# Side-chain substitutions in a minibinder against a BON domain-containing protein

A phenylalanine projecting from a β-strand is the landmark of this site on a BON domain-containing protein from Neisseriales. The same surface carries a methionine and a second phenylalanine on a helix, along with several acidic side chains.

Target sequence: MKRIASRTLLLAALACSGAFAAHAVYADDAAVAAPTDEQLAISVKQVLDAEPELKPLDLKVSSKKGEVTIEGVMTDDQQMFKAGQAAEKVPGVKFVINKMEQKG

Starting 90-residue minibinder: SIAAMMAEIRRRALRLAGYFLENFEKLLKLKEKEGPKSEEAFERRKRALKEIYVKNLEKLLKKAKENGAEEQIKLIEEKIKKIEEIVANN

Structure prediction before any mutation:
Amino acid sequence: MKRIASRTLLLAALACSGAFAAHAVYADDAAVAAPTDEQLAISVKQVLDAEPELKPLDLKVSSKKGEVTIEGVMTDDQQMFKAGQAAEKVPGVKFVINKMEQKG
Amino acid sequence: SIAAMMAEIRRRALRLAGYFLENFEKLLKLKEKEGPKSEEAFERRKRALKEIYVKNLEKLLKKAKENGAEEQIKLIEEKIKKIEEIVANN
Repeated sequence: MKRIASRTLLLAALACSGAFAAHAVYADDAAVAAPTDEQLAISVKQVLDAEPELKPLDLKVSSKKGEVTIEGVMTDDQQMFKAGQAAEKVPGVKFVINKMEQKG
Repeated sequence: SIAAMMAEIRRRALRLAGYFLENFEKLLKLKEKEGPKSEEAFERRKRALKEIYVKNLEKLLKKAKENGAEEQIKLIEEKIKKIEEIVANN
């Protein structure tokens, strides 16, 4: 059982980066499910925190069936646009509900 | 300065209205893609978009009123009305 590749769908994939890249192509649908809502929220949060303008806002991200909600207080309404644009590029996001509010 | 503040209020009102329209267009495309079984989700998302953008525009309206920015008040009220009309008609 130490042969990880025995799983078969994987399976075909492996021993080297090239074969694993080809395996990633092979190890397709059954091995790769859509992200859970928790995984998606984490991924979106990471993308938002990678933006220097957005990181200080400490935005809160949640997901429900691929519908991502972003919450927080913004200091500039362009931050709302940037956050939504970044979030929608994350694989698995169906729709972004951007609940950011202007302070003041 | 007062002039700078009024220009900022105008700029923000136009941006918020534009962001609403862009996101509403995305919502309509998603409804078309998901088909008739998505009606409940569409209605929920539609209401959420309206509430979010109207809320932010209302905060801006309050600021415009506090500063006597008459033209900006009219602009913001027009944008809120337009958002409400778009939502009511879709």

The binder meets the target with two helices. Helix 1 runs past target Asp77, Phe81 and Glu88 to the strand residue Phe95, while helix 2 contacts target Glu67, Met80 and the stretch from Phe95 to Gln102. All structures and changes in binding described here come from computation, not experiment. Each round modifies the baseline, the best design so far.

## 1. Leucine 30 to tryptophan

Changing binder leucine 30 to tryptophan gives a design that greatly underperforms the baseline in silico. Leu30, on helix 1, rests against target Phe95, whereas tryptophan loses that contact and only grazes target Lys94. The indole is probably too bulky for the space, and leucine stays.

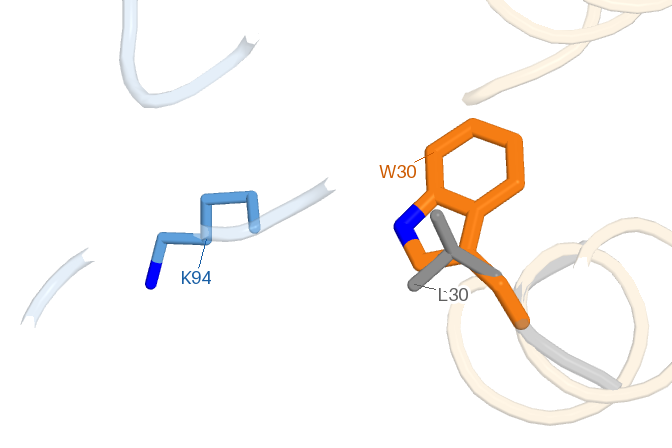
Leucine 30 (gray) to tryptophan (orange), with target Lys94 (blue) and the old binder overlaid on the new pose. The close-ups each come from a single predicted structure, whose polar contacts are dashed; some don't hold up in repeat predictions, and the text doesn't count them.

## 2. Arginine 44 to alanine

The substitution of arginine 44 to alanine, on binder helix 2, underperforms in silico. Arginine forms a salt bridge with Glu67 on a target strand, while alanine makes no lasting contact. Loss of the charge pair is the likely cost, and the baseline stands.

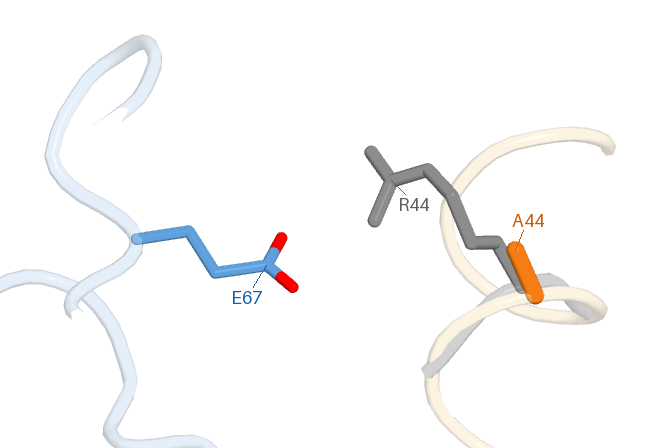
Arginine 44 to alanine, beside target Glu67.

## 3. Isoleucine 52 to arginine

With isoleucine 52 changed to arginine, the binder underperforms in silico. Ile52, on helix 2, lies against target Asn98 and Lys99. Arginine contacts target Met80 and Lys99 and hydrogen-bonds to the backbone of Asn98 and Met100, but binder Asn56 loses its own bond to Met100. The new bonds may come at the expense of a better one, and isoleucine is retained.

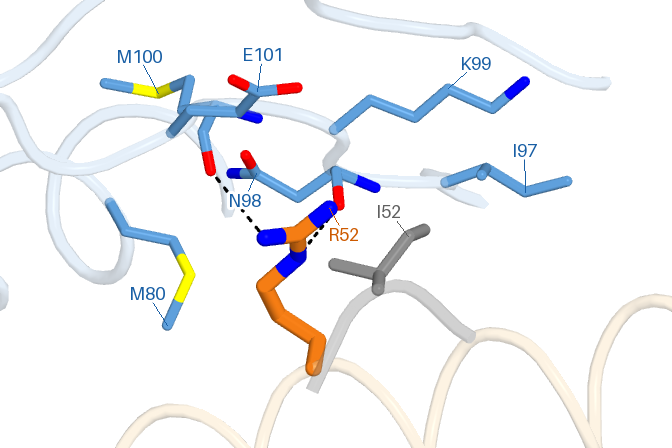
Isoleucine 52 to arginine, with target Met80 and Ile97 through Glu101.

## 4. Arginine 44 to aspartate

Taking binder arginine 44 to aspartate underperforms the baseline in silico. The salt bridge to target Glu67 disappears with nothing in its place. Aspartate could also repel the glutamate, but the missing bridge would account for both this result and that of alanine. Arg44 remains.

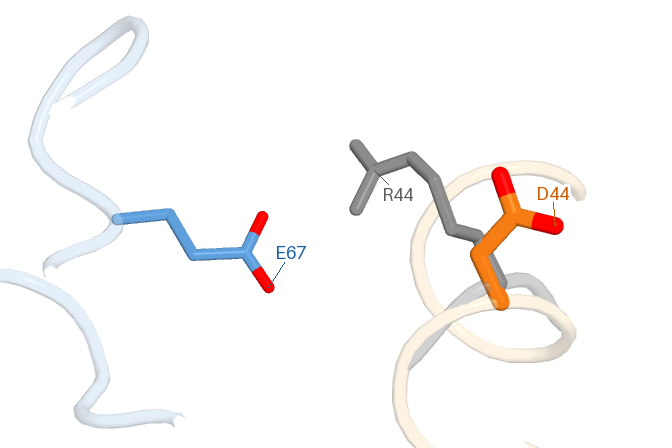
Arginine 44 to aspartate, beside target Glu67.

## 5. Glutamate 22 to tryptophan

The change of glutamate 22 to tryptophan, on binder helix 1, roughly matches the baseline in silico. Glutamate only brushes target Phe81, whereas tryptophan settles against it. The added aromatic contact brings no evident predicted benefit and is not adopted.

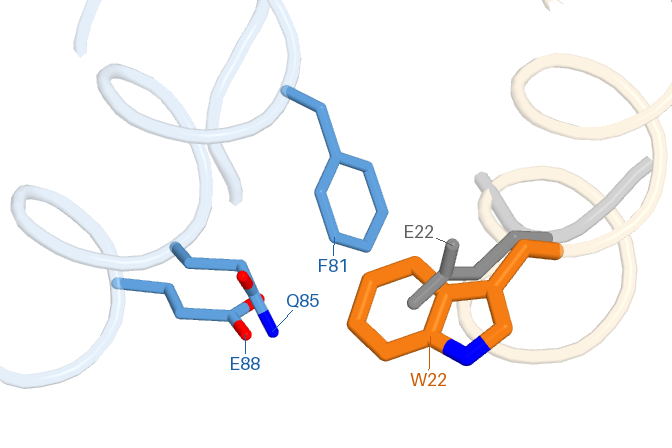
Glutamate 22 to tryptophan, with target Phe81, Gln85 and Glu88.

## 6. Arginine 45 to histidine

In silico, the substitution of arginine 45 to histidine on binder helix 2 underperforms. Arginine lies against target Glu67 and Phe95 and forms a salt bridge with the former. Histidine touches both and adds target Ile97, but offers a hydrogen bond in place of the bridge. Either the lost charge or the fit of a rigid ring could be responsible. The baseline is unchanged.

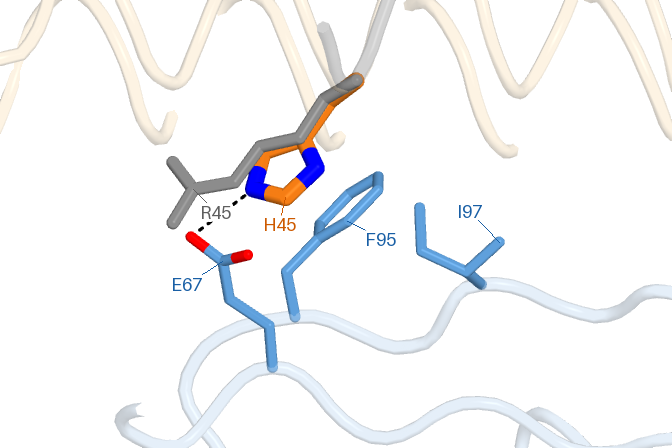
Arginine 45 to histidine, with target Glu67, Phe95 and Ile97.

## 7. Leucine 49 to valine

Shortening leucine 49 to valine on binder helix 2 leaves performance in silico about the same. Both side chains rest on target Phe95, which suggests that this contact tolerates a smaller aliphatic group. Leucine is kept.

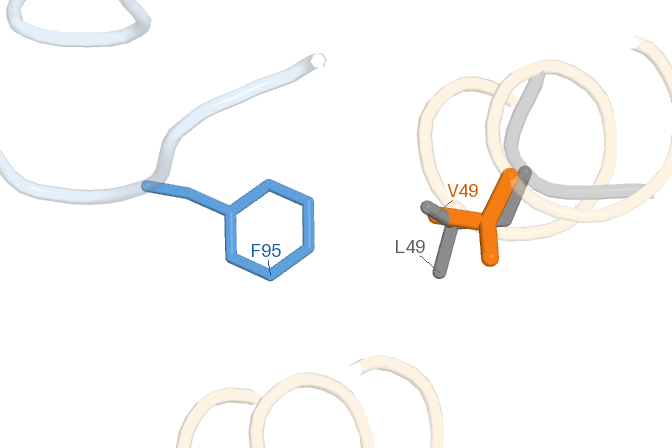
Leucine 49 to valine, beside target Phe95.

## 8. Substitutions at 12, 15, 55 and 56

This round changes binder arginine 12 to asparagine, arginine 15 to tyrosine, lysine 55 to tyrosine and asparagine 56 to glycine, and it underperforms by a wide margin in silico. On helix 1, position 12 keeps target Asp77 but loses Gln102. Tyr15 gains contact with target Phe81 and a hydrogen bond to Gln78, but gives up the salt bridge to Asp77.

On helix 2, Tyr55 forfeits the bridge to target Glu101, and Gly56 loses the hydrogen bonds to the target backbone at Met100 and Gln102. These polar losses plausibly add up, although no single one can be blamed. The set is discarded.

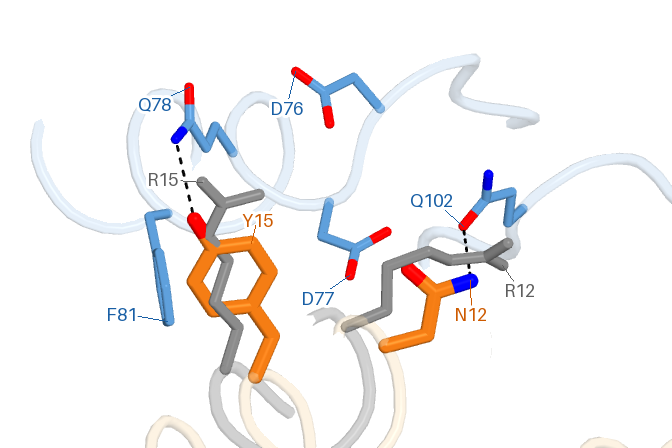
Arginine 15 to tyrosine and arginine 12 to asparagine, with target Asp76, Asp77, Gln78, Phe81 and Gln102.

## 9. Tyrosine 19 to methionine

Changing tyrosine 19 to methionine on binder helix 1 outperforms the baseline in silico. Tyrosine contacts target Phe81, while methionine reaches both Phe81 and Met80. Its flexible, nonpolar chain seems to follow this hydrophobic patch better than a rigid ring does. Met19 enters the baseline.

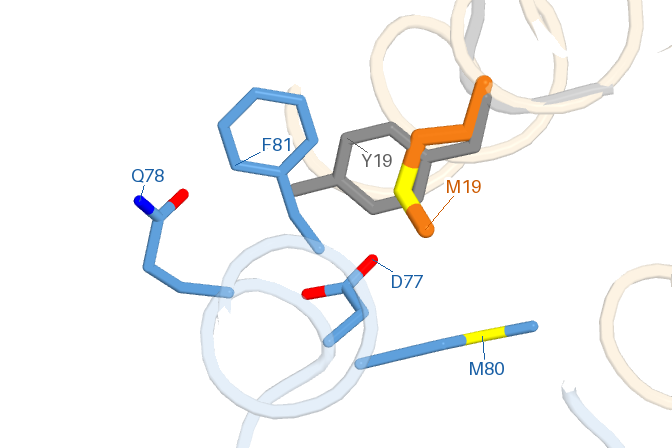
Tyrosine 19 to methionine, with target Asp77, Gln78, Met80 and Phe81.

## 10. Substitutions at 44, 49, 53 and 55

A binder combining arginine 44 to valine, leucine 49 to valine, tyrosine 53 to glutamate and lysine 55 to histidine underperforms heavily in silico. Val44 loses the bridge to target Glu67, and Glu53 scarcely reaches target Met80, against which tyrosine rests. His55 trades the salt bridge with target Glu101 for a hydrogen bond. Val49 still meets target Phe95 and is tolerated alone, so the other three helix 2 changes are likelier causes. None is carried forward.

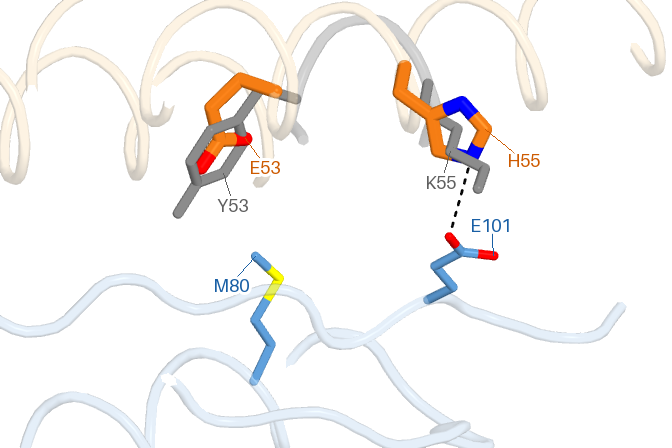
Lysine 55 to histidine and tyrosine 53 to glutamate, with target Met80 and Glu101.

## 11. Asparagine 56 to histidine

With asparagine 56 changed to histidine, the binder outperforms the baseline in silico. Asparagine hydrogen-bonds to the target backbone at Met100 and Gln102. Histidine keeps the first bond and lays its ring against target Met80 and Glu101.

Elsewhere, binder Arg11 and Arg12 gain salt bridges to target Asp76 and Asp77, respectively, while binder Ala48 and Ile52 lose their packing along target Ile97 to Lys99. The gain may therefore reflect a shift in seating as well as the ring itself. His56 is adopted.

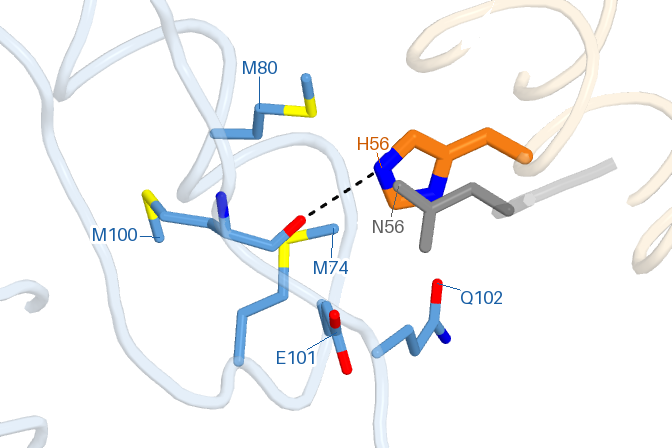
Asparagine 56 to histidine, with target Met74, Met80, Met100, Glu101 and Gln102.

## 12. Substitutions at 11, 15, 48 and 49

Together, binder arginine 11 to methionine, arginine 15 to valine, alanine 48 to isoleucine and leucine 49 to phenylalanine greatly underperform in silico. Met11 and Val15 lose the salt bridges to target Asp76 and Asp77 and make no stable contact instead. The larger helix 2 residues find no new partners, as Ile48 still only skims target Ile97 and Phe49 stays on target Phe95. The uncompensated losses may explain the result, and the baseline stands.

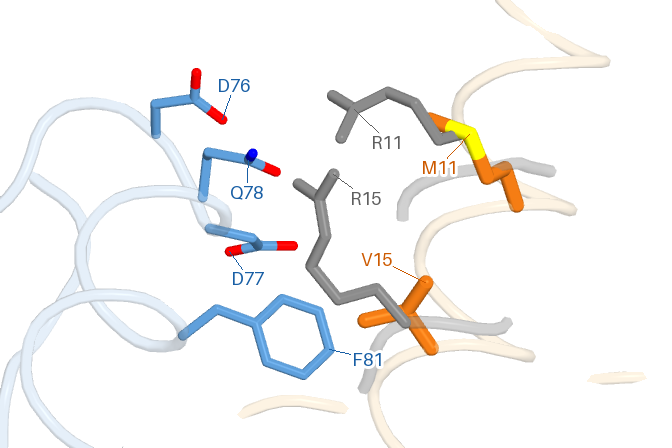
Arginine 15 to valine and arginine 11 to methionine, with target Asp76, Asp77, Gln78 and Phe81.

## 13. Methionine 19 to isoleucine

The substitution of binder methionine 19 to isoleucine underperforms in silico. The shorter, branched chain keeps target Phe81 but misses Met80, as tyrosine does. This supports the inference that spanning both residues matters more than hydrophobicity alone. Met19 stays.

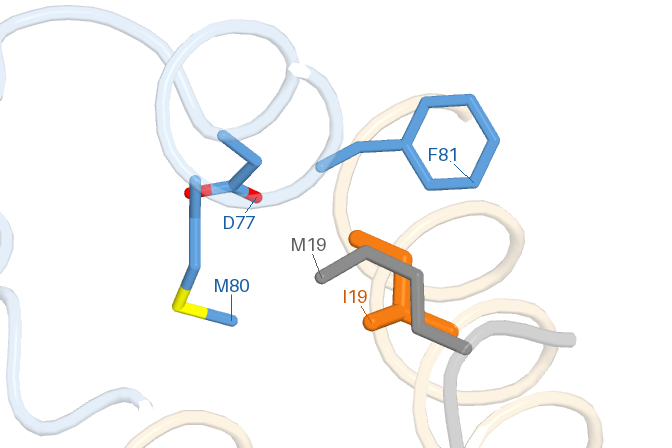
Methionine 19 to isoleucine, with target Asp77, Met80 and Phe81.

## 14. Substitutions at 15, 16, 22 and 58

Changing binder arginine 15 to leucine, leucine 16 to phenylalanine, glutamate 22 to methionine and glutamate 58 to asparagine outperforms the baseline in silico. Leu15 gives up the salt bridge to target Asp77 but lies against both Asp77 and Phe81. Phe16 and Met22 turn glancing contacts with target Asp77 and Phe81, respectively, into close ones. Position 58 has no lasting target contact in either form, and binder Arg11 loses its bridge to target Asp76.

Broader packing along the target helix may outweigh the lost charge pairs, although the individual contributions cannot be separated. All four substitutions join the baseline.

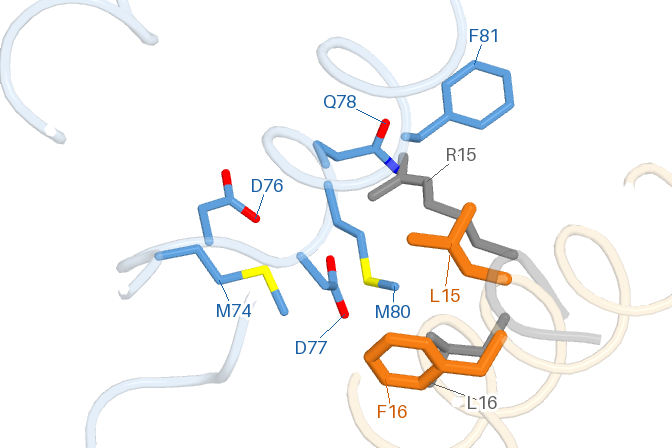
Arginine 15 to leucine and leucine 16 to phenylalanine, with target residues including Asp77, Met80 and Phe81.

## 15. Arginine 11 to lysine

Taking binder arginine 11 to lysine makes little difference in silico. Arg11 now pairs with target Asp77, whereas lysine finds no steady partner, and binder Leu15 shifts from target Phe81 to Gln78. This bridge appears dispensable, perhaps because binder Arg12 also engages the aspartate. Arginine is retained.

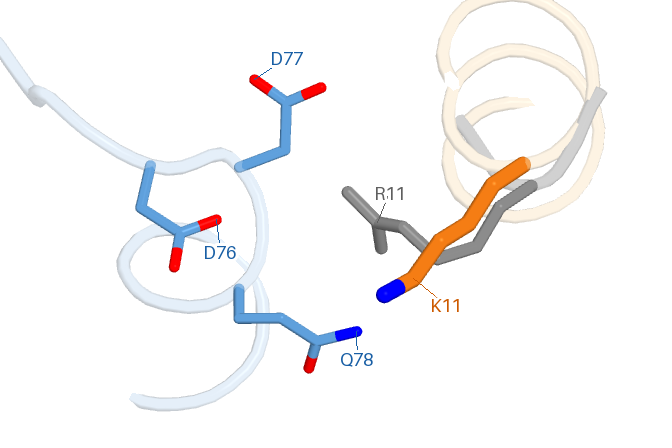
Arginine 11 to lysine, with target Asp76, Asp77 and Gln78.

## 16. Arginine 45 to asparagine

The change of binder arginine 45 to asparagine performs on a par with the baseline in silico. Asparagine replaces the salt bridge to target Glu67 with a hydrogen bond, keeps Phe95 and adds Ile97. Binder His56 gains contact with target Glu101, while binder Leu15 loses target Phe81. Histidine at 45 makes similar contacts yet underperforms on an earlier baseline, so lost charge alone does not explain both results. Arg45 remains.

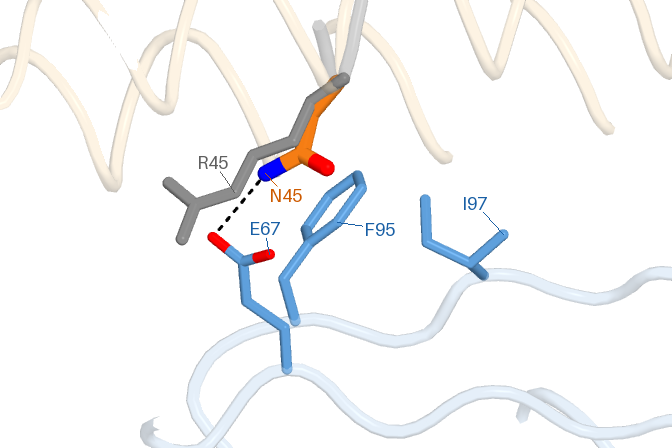
Arginine 45 to asparagine, with target Glu67, Phe95 and Ile97.

## 17. Lysine 55 to leucine

With lysine 55 changed to leucine, the binder stays about level in silico. Leucine loses both the packing and the salt bridge with target Glu101, and binder Lys59 loses its bridge to the same residue. These pairs seem to contribute little, possibly because water competes for them. The substitution is not adopted.

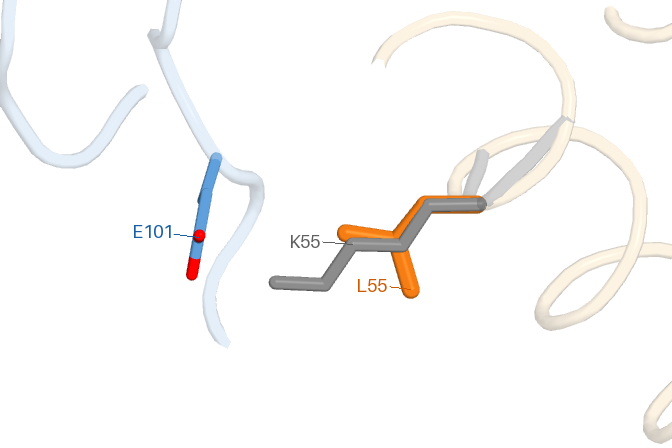
Lysine 55 to leucine, with target Glu101 and the old binder overlaid on the new pose.

## 18. Asparagine 23 to alanine

Trimming asparagine 23 to alanine on binder helix 1 has no appreciable effect in silico. Asparagine lightly brushes target Phe95 and Val96, and alanine brushes only Phe95, so there is probably little to lose. The baseline is kept.

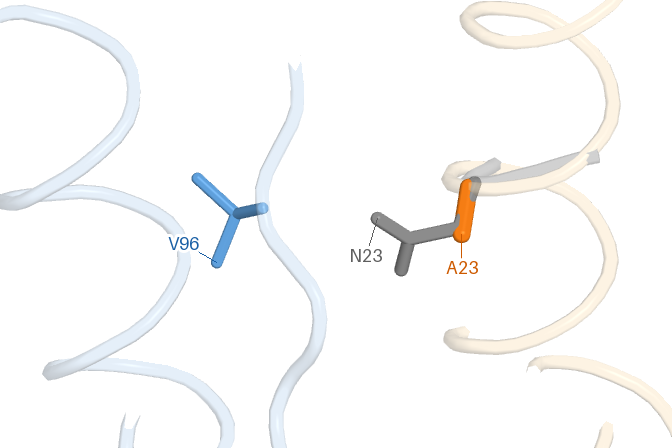
Asparagine 23 to alanine, beside target Val96.

## The resulting design and the preferences of the target

The best design is that of round 14, which far outperforms the start in silico and has a confidently predicted interface. It carries the new residues Leu15, Phe16, Met19, Met22, His56 and Asn58.

Final sequence: SIAAMMAEIRRRALLFAGMFLMNFEKLLKLKEKEGPKSEEAFERRKRALKEIYVKHLNKLLKKAKENGAEEQIKLIEEKIKKIEEIVANN

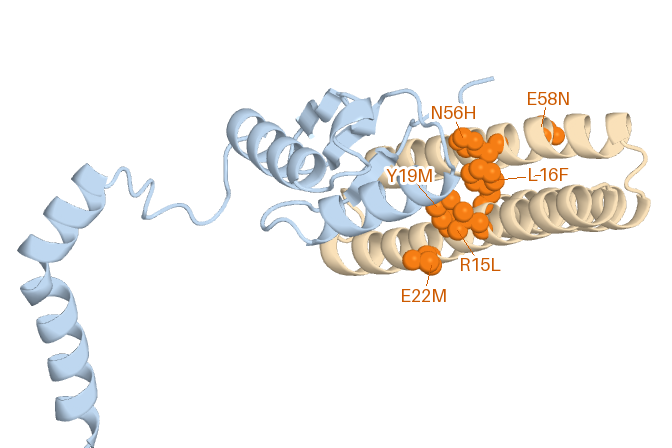
The final complex, with the target in pale blue, the binder in pale orange and side chains that differ from the start as orange spheres.

The predictions favor nonpolar coverage of the target helix around Met80 and Phe81. The clearest evidence is for a flexible methionine at binder position 19, spanning both residues, and a histidine at 56, touching target Met80 while bonding to the backbone of Met100. Hydrophobic residues at binder positions 15, 16 and 22 are supported only as a group, together with Asn58. Binder Tyr53 also covers target Met80, though it is never varied alone.

Around target Phe95, the predictions favor moderate aliphatic side chains, with leucine at binder position 30 and leucine or valine at 49. They also favor arginine at 44, paired with target Glu67, whereas the salt bridges from binder positions 11, 45 and 55 can each be lost with a suitable replacement. The choices to avoid, by the same predictions, are tryptophan at 30, a short or acidic residue at 44, histidine at 45, arginine at 52, a residue at 19 that misses target Met80, and the removal of several polar contacts with little new packing in return.